Substitutions in a minibinder against the HNH endonuclease PtuB

The site on PtuB, the effector HNH endonuclease of the retron Ec78 anti-phage system from Snodgrassella, poses a problem of mixed chemistry. Aliphatic and aromatic side chains on its helices lie among acidic and basic residues, so a binder must cover nonpolar surface while accommodating both charges. The structures and binding outcomes described here are all computed, not measured.

Target sequence: MRYIKRTAQMSCLNDARQNYSNWKEFKKENPSAYDSIIAQLINMQNGLCAYCECKLKKDYHVEHFRCRDQFPQNEFDWNNLFASCNNSDHCGRYKDDAKTDKYHIEDLLKPDIEADNPRKYFTNIPQGLIKINSNLTDREKDRALETLKVLNLNEKNLANRRKKSFATYLSCLQIIEKEKDFQRIIDMLEGTKYDDGFYSILESMLTPSNE

Starting binder sequence: MSLSKIREYAIKTLEKLAKLVKKMGVDDEPLEIIEEYIEQAKNSDDSDTIAELVPEALFKVVEVIRRQRRRRR

Backbone model:
Amino acid sequence: MRYIKRTAQMSCLNDARQNYSNWKEFKKENPSAYDSIIAQLINMQNGLCAYCECKLKKDYHVEHFRCRDQFPQNEFDWNNLFASCNNSDHCGRYKDDAKTDKYHIEDLLKPDIEADNPRKYFTNIPQGLIKINSNLTDREKDRALETLKVLNLNEKNLANRRKKSFATYLSCLQIIEKEKDFQRIIDMLEGTKYDDGFYSILESMLTPSNE
Amino acid sequence: MSLSKIREYAIKTLEKLAKLVKKMGVDDEPLEIIEEYIEQAKNSDDSDTIAELVPEALFKVVEVIRRQRRRRR
Repeated sequence: MRYIKRTAQMSCLNDARQNYSNWKEFKKENPSAYDSIIAQLINMQNGLCAYCECKLKKDYHVEHFRCRDQFPQNEFDWNNLFASCNNSDHCGRYKDDAKTDKYHIEDLLKPDIEADNPRKYFTNIPQGLIKINSNLTDREKDRALETLKVLNLNEKNLANRRKKSFATYLSCLQIIEKEKDFQRIIDMLEGTKYDDGFYSILESMLTPSNE
Repeated sequence: MSLSKIREYAIKTLEKLAKLVKKMGVDDEPLEIIEEYIEQAKNSDDSDTIAELVPEALFKVVEVIRRQRRRRR
């Protein structure tokens, strides 16, 4: 997870709140405004899923952090919206699945809140897992654990994708540090499908030593 | 790591990236992108913002170079 700097609310979201009874009706009746909202969310998130940081290409949705079923009053709140991948095994689809264990929304980290900045809570490790940082209160540790569980951010296939990205980004940094041939970086990122994302891995390699 | 140390490391890494990209003999656009990220690293007061600049520059530069190569095919 990466910290997300929330941009200003879009006027079309205000119009949607006034003109539609619910989000489902809005999406059905005004897909052009929906597309504008999700495009702004994706741009705000640098093209990455709000939770797992995978590159958002064609399979994504507007994610309600406070889900529509429990929080219908928040369904048009700009600050409640993210873009998420469509994977059913983690992130927004997993969180909102009826088969997922119950949780309290206050126990989840929200990636656009400065106090919830994921860099405080999480570290990427070479195995592709997310580890909880040690300099946390008991409440902060509990929230970090619940976030990993509810979003399933250490799901096996997701962890394997991060593991590959970790090895690739470490090699890219070594090429840069040693001032080697940039074409090696291009070839390496092409071979690993550099559009997978997970930019927090490379960011942590640049600032890892906040011991 | 202190804000000043994070800034120094980010700028040095971006300068090395620019040096590598310059050796490729590509158009000016990738170098202009890296210079914009260097200026942002110099002017930001937020260590999290600074830490993001290097990966963003790297992936954007790779994308631009690949796009230019596709246009030449």

The 73-residue binder meets the target through its first and third helices. Each trial alters the incumbent, the best design so far, and is compared with it. Substituted positions always belong to the binder.

Trial 1. Tyrosine 9 to histidine with leucine 20 to methionine, both in helix 1, is predicted to be beneficial, and both are kept. Tyr9 only grazes target Leu206, whereas His9 packs against it and hydrogen-bonds to its backbone. Flexible Met20 retains target Ile176, Glu179 and Phe182 and exchanges Lys180 for nonpolar Ile175. Either change could explain the gain.

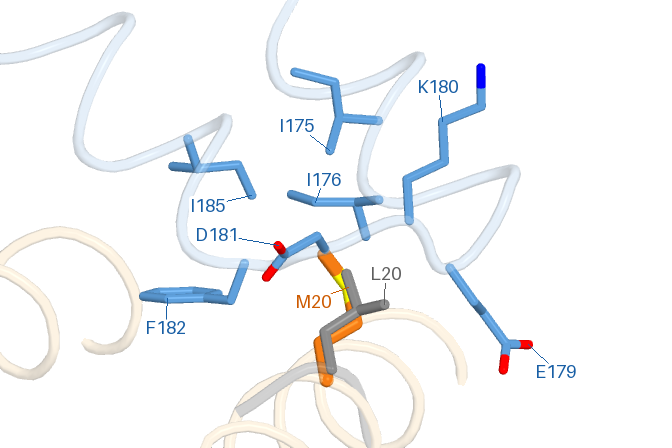
Leucine 20 to methionine near target Ile175, Ile176 and Phe182, with the old side chain gray, the new one orange and target residues blue. Only one of the repeated predictions is pictured each time, with dashes for its possible hydrogen bonds; the text goes by what most predictions agree on, which may be fewer bonds.

Trial 2. Valine 54 to isoleucine, in helix 3, is neutral in the prediction and is not kept. Both side chains rest on target Leu206, and the added carbon finds no new partner. Binder Glu56 loses its salt bridge to target Arg2.

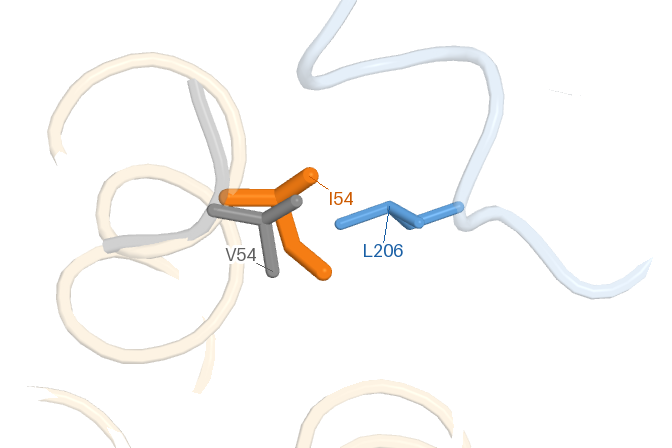
Valine 54 to isoleucine beside target Leu206.

Trial 3. With glutamate 52 to glutamine, in helix 3, predicted binding is stronger, and this design becomes the incumbent. Glu52 holds a negative charge close to target Glu203. The uncharged amide preserves that packing, adds contact with target Arg2 and hydrogen-bonds to the backbone of Tyr3. Relief of repulsion and the new bond probably both help.

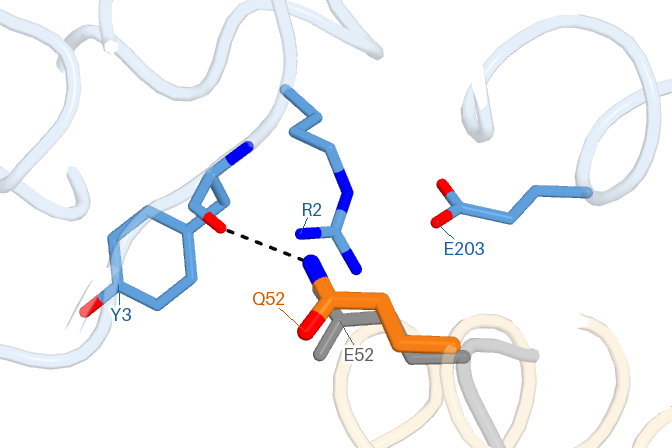
Glutamate 52 to glutamine among target Arg2, Tyr3 and Glu203.

Trial 4. Aspartate 48 to glycine with phenylalanine 59 to valine, both in helix 3, is predicted to be deleterious, so the incumbent stands. Gly48 forfeits a hydrogen bond to target Asn117 and a salt bridge to Arg119. The short Val59 still reaches target Tyr199 but no longer Tyr169 or Leu189. Either loss could be responsible, and glycine may also destabilize the helix.

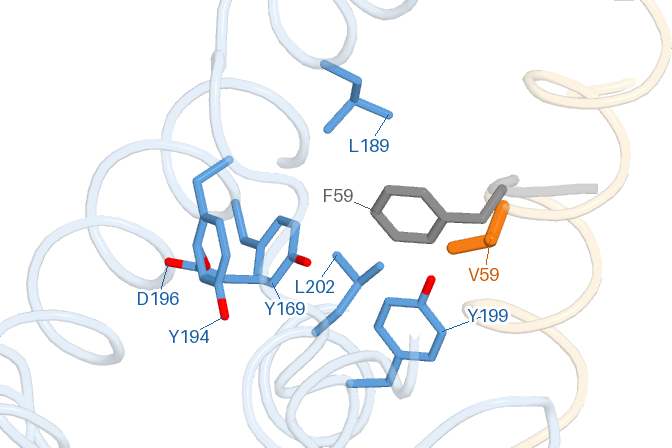
Phenylalanine 59 to valine near target Tyr169, Leu189 and Tyr199.

Trial 5. Glutamate 56 to alanine, in helix 3, leaves predicted binding about the same and is set aside. Glu56 pairs with target Arg2 and touches Asn46, while alanine makes no lasting contact. The salt bridge may be worth little, or new contacts elsewhere, such as binder Thr13 with target Leu206, may compensate.

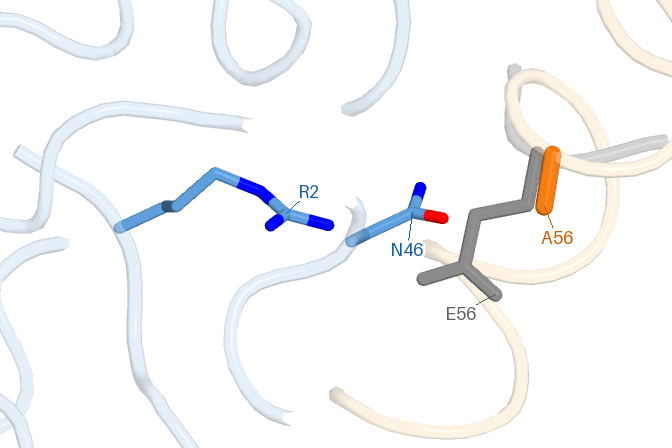
Glutamate 56 to alanine near target Arg2 and Asn46.

Trial 6. Methionine 1 to valine with phenylalanine 59 to histidine comes out ahead in the prediction, and both carry forward. In the binder's N-terminal loop, Val1 keeps target Pro208 and trades Thr207 for Ser209. Like phenylalanine, His59 packs against target Tyr169, Leu189 and Tyr199, but it also hydrogen-bonds to Lys55 and Tyr169. A polar ring appears to suit this partly polar pocket, although the trial does not separate the substitutions.

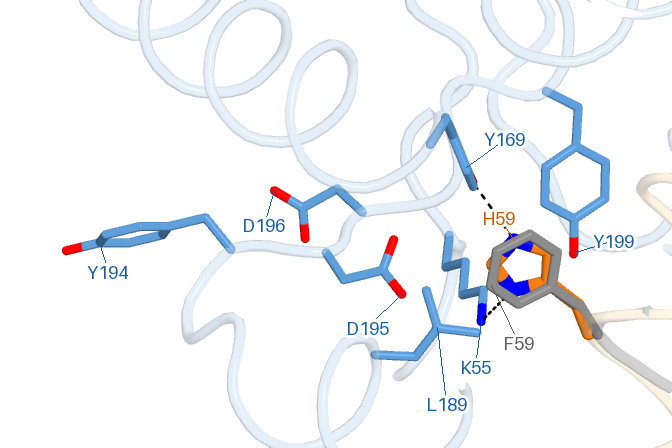
Phenylalanine 59 to histidine among target Lys55, Tyr169, Leu189 and Tyr199.

Trial 7. Valine 21 to serine in helix 1, with isoleucine 65 to methionine in helix 3, is predicted to be neutral, and neither is retained. Ser21 still touches target Phe182, and Met65 covers Phe182 and Ile186 as isoleucine does. This patch seems to tolerate some variation in side chain.

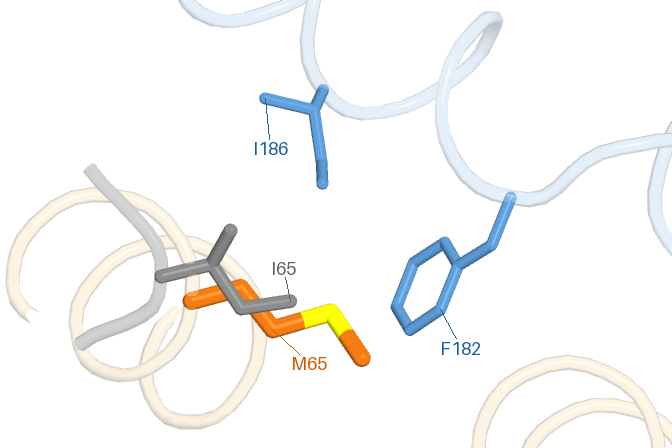
Isoleucine 65 to methionine against target Phe182 and Ile186.

Trial 8. Valine 1 to aspartate with histidine 9 to tyrosine makes little difference to the prediction, and the incumbent remains. Asp1 lets go of target Pro208 and Ser209. Tyr9 packs on target Leu206 but loses Pro208 and the backbone hydrogen bond. These contacts thus appear dispensable, though binder Lys16 and Thr49 gain hydrogen bonds that may offset them.

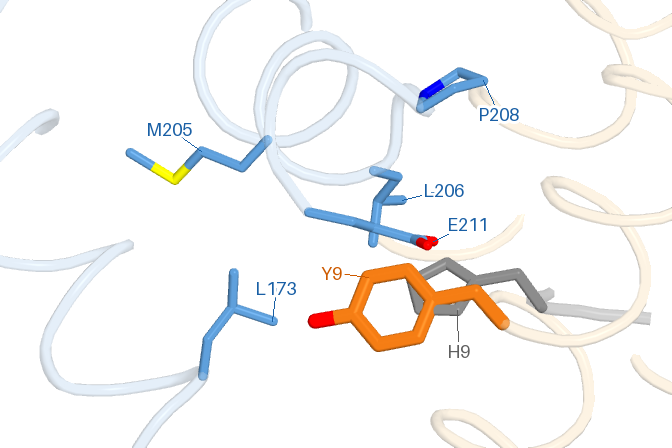
Histidine 9 to tyrosine near target Leu206 and Pro208.

Trial 9. On changing histidine 59 to methionine, the modelled interface deteriorates, and histidine stays. Methionine keeps target Tyr169, Leu189 and Tyr199 and adds Asp195, but loses the hydrogen bonds to Lys55 and Tyr169. This lone substitution shows that the prediction prefers histidine, probably because nonpolar packing cannot replace those bonds.

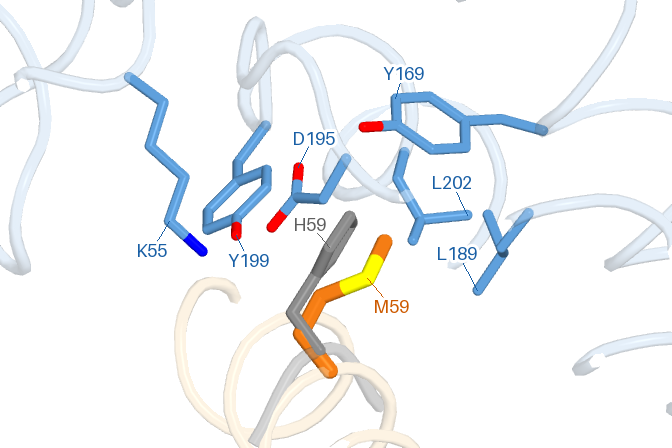
Histidine 59 to methionine among target Lys55, Tyr169, Asp195 and Tyr199.

Trial 10. Valine 1 to isoleucine with histidine 59 to methionine comes out behind in the prediction and is discarded. Ile1 moves from target Pro208 and Ser209 to Asn210, and Met59 again lacks the hydrogen bonds. Methionine alone is already unfavorable, so isoleucine evidently fails to rescue it.

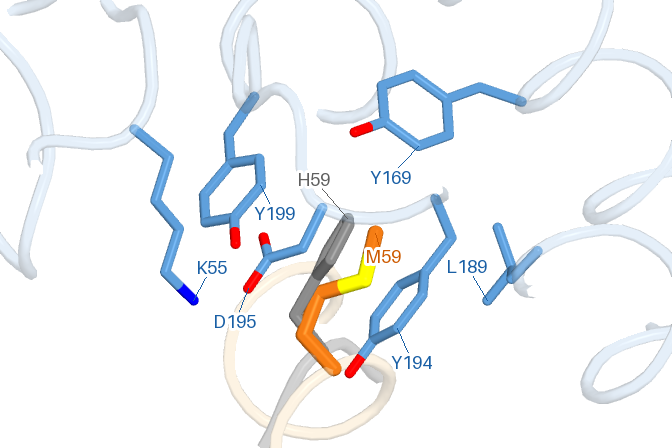
Histidine 59 to methionine near target Lys55, Tyr169 and Leu189.

Trial 11. For histidine 9 to asparagine with histidine 59 to phenylalanine, predicted binding is weaker, and both histidines remain. Asn9 loses the backbone bond and only brushes target Leu206 and Pro208. Phe59 packs much as methionine does, without bonding to target Lys55 or Tyr169. The result fits a need for polarity at position 59, but Asn9 may contribute.

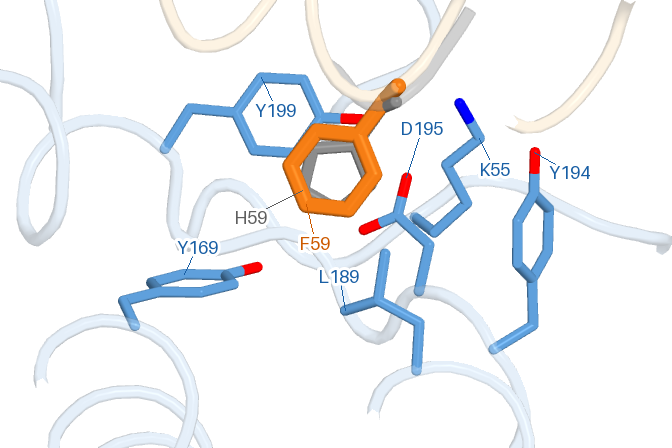
Histidine 59 to phenylalanine among target Lys55, Tyr169 and Tyr199.

Trial 12. Glutamate 56 to arginine with arginine 66 to valine, both in helix 3, is predicted to be neutral and is not adopted. Arg56 gives up the salt bridge to target Arg2 but keeps the hydrogen bond to Asn46 and packing on Tyr199. Val66 touches target Glu190, as arginine does. Neither position appears to require its charge.

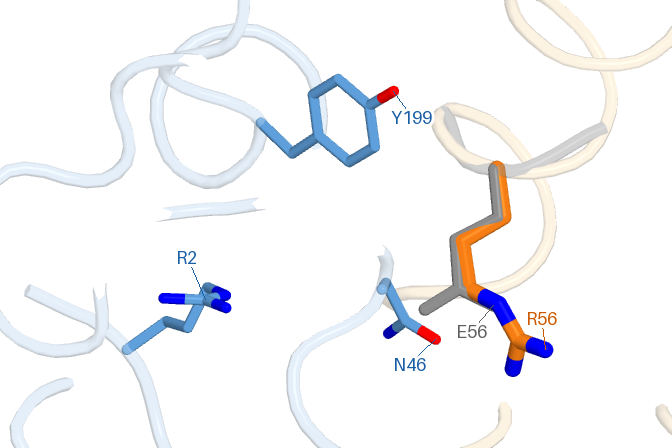
Glutamate 56 to arginine near target Arg2, Asn46 and Tyr199.

Trial 13. With alanine 51 to arginine and arginine 66 to lysine, both in helix 3, the modelled interface improves, giving a new incumbent. Ala51 scarcely reaches the target, whereas Arg51 hydrogen-bonds to target Thr207 and packs along Arg119 despite their like charges. Lys66 simply preserves contact with target Glu190. Arg51 is therefore the likelier contributor, though it is not tested alone.

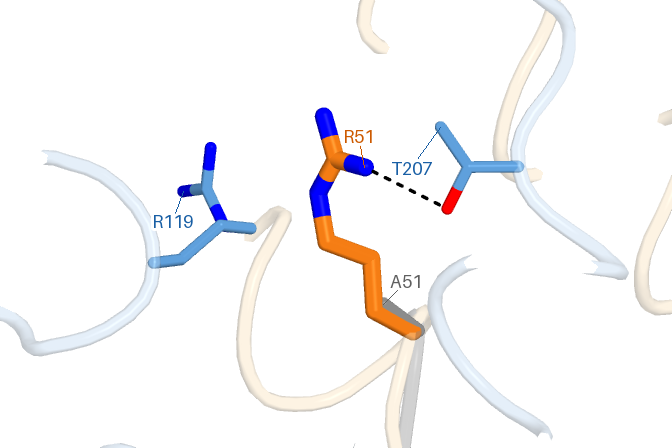
Alanine 51 to arginine near target Arg119 and Thr207.

Trial 14. Methionine 24 to tryptophan in helix 1, with serine 47 to proline in helix 3, is predicted to be deleterious, and both are dropped. Trp24 keeps target Phe182, adds Ile186 and hydrogen-bonds to Gln183. Pro47 loses a faint contact with target Arg119, while nearby binder Asp48 and Arg51 lose their bonds to target Arg119 and Thr207, respectively. Proline may distort the start of the helix, but the bulky tryptophan could also shift the binder.

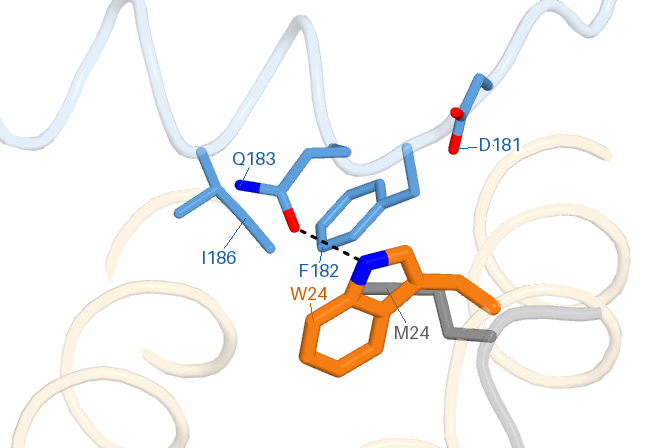
Methionine 24 to tryptophan beside target Phe182, Gln183 and Ile186.

Trial 15. Lysine 19 to arginine, in helix 1, leaves the prediction essentially unchanged, so lysine stays. Arginine turns a marginal contact with target Glu179 into a salt bridge. The contacts do not explain why this brings no gain.

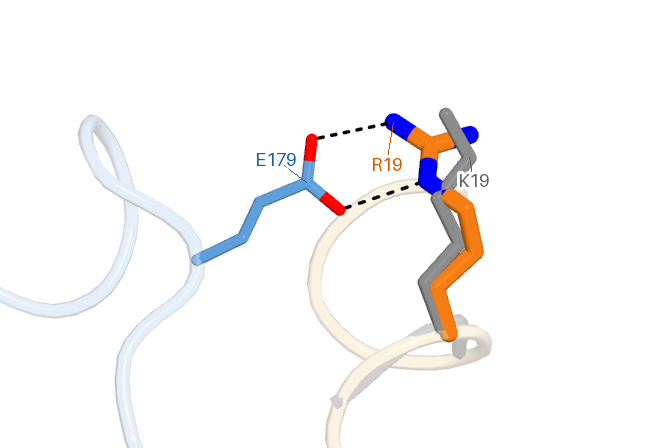
Lysine 19 to arginine beside target Glu179.

Trial 16. Glutamate 56 to tyrosine with leucine 58 to isoleucine, both in helix 3, comes out behind in the prediction and is not kept. Tyr56 packs on target Asn46 and Tyr199 without glutamate's polar bonds, and Ile58 leaves target Phe182 for Ile176. Binder Gln52 and His59 also lose hydrogen bonds to target Arg2 and Lys55, respectively. Since alanine is tolerated at position 56, ring bulk or altered packing at 58 is a likelier cause than the missing charge.

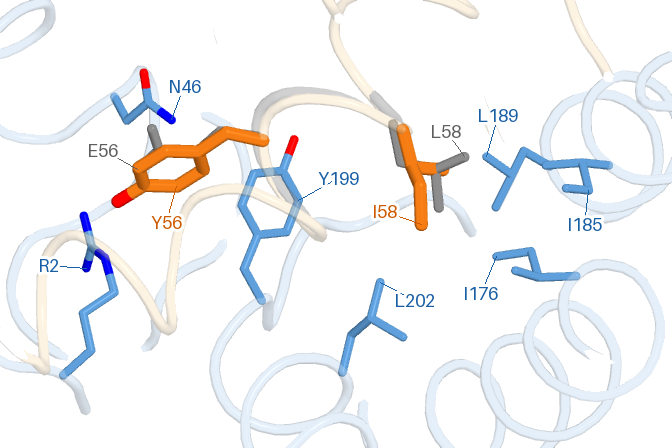
Glutamate 56 to tyrosine and leucine 58 to isoleucine near target Arg2, Asn46, Ile176 and Tyr199.

The best design is that of trial 13, carrying Val1, His9, Met20, Arg51, Gln52, His59 and Lys66. It comes out far ahead of the starting binder in the prediction, and its interface is modelled with confidence.

Final binder sequence: VSLSKIREHAIKTLEKLAKMVKKMGVDDEPLEIIEEYIEQAKNSDDSDTIRQLVPEALHKVVEVIKRQRRRRR

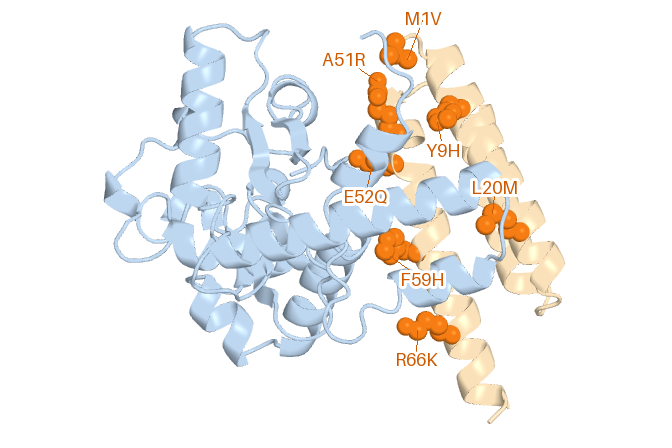
The final complex, with the target pale blue, the binder pale orange and side chains that differ from the start as orange spheres.

The predictions favor a binder that covers target Phe182 and its neighbors with mostly nonpolar side chains, here at positions 17, 20, 21, 24, 58, 61, 62 and 65, and places precise polar groups nearby. The clearest preferences are an uncharged amide at 52, beside target Glu203, and histidine at 59, which both packs and hydrogen-bonds. Support for Met20, for Arg51 reaching target Thr207 and for Asp48 pairing with target Arg119 comes only from paired substitutions. Positions 1, 9, 19, 54, 56 and 66 allow some variation, and the salt bridges at 19 and 56 seem to add little.

The predictions disfavor an acid at 52 and a nonpolar replacement for histidine at 59. Gly48, Pro47, Trp24, Tyr56 and Ile58 also warrant caution, although each appears only in a pair with weaker predicted binding.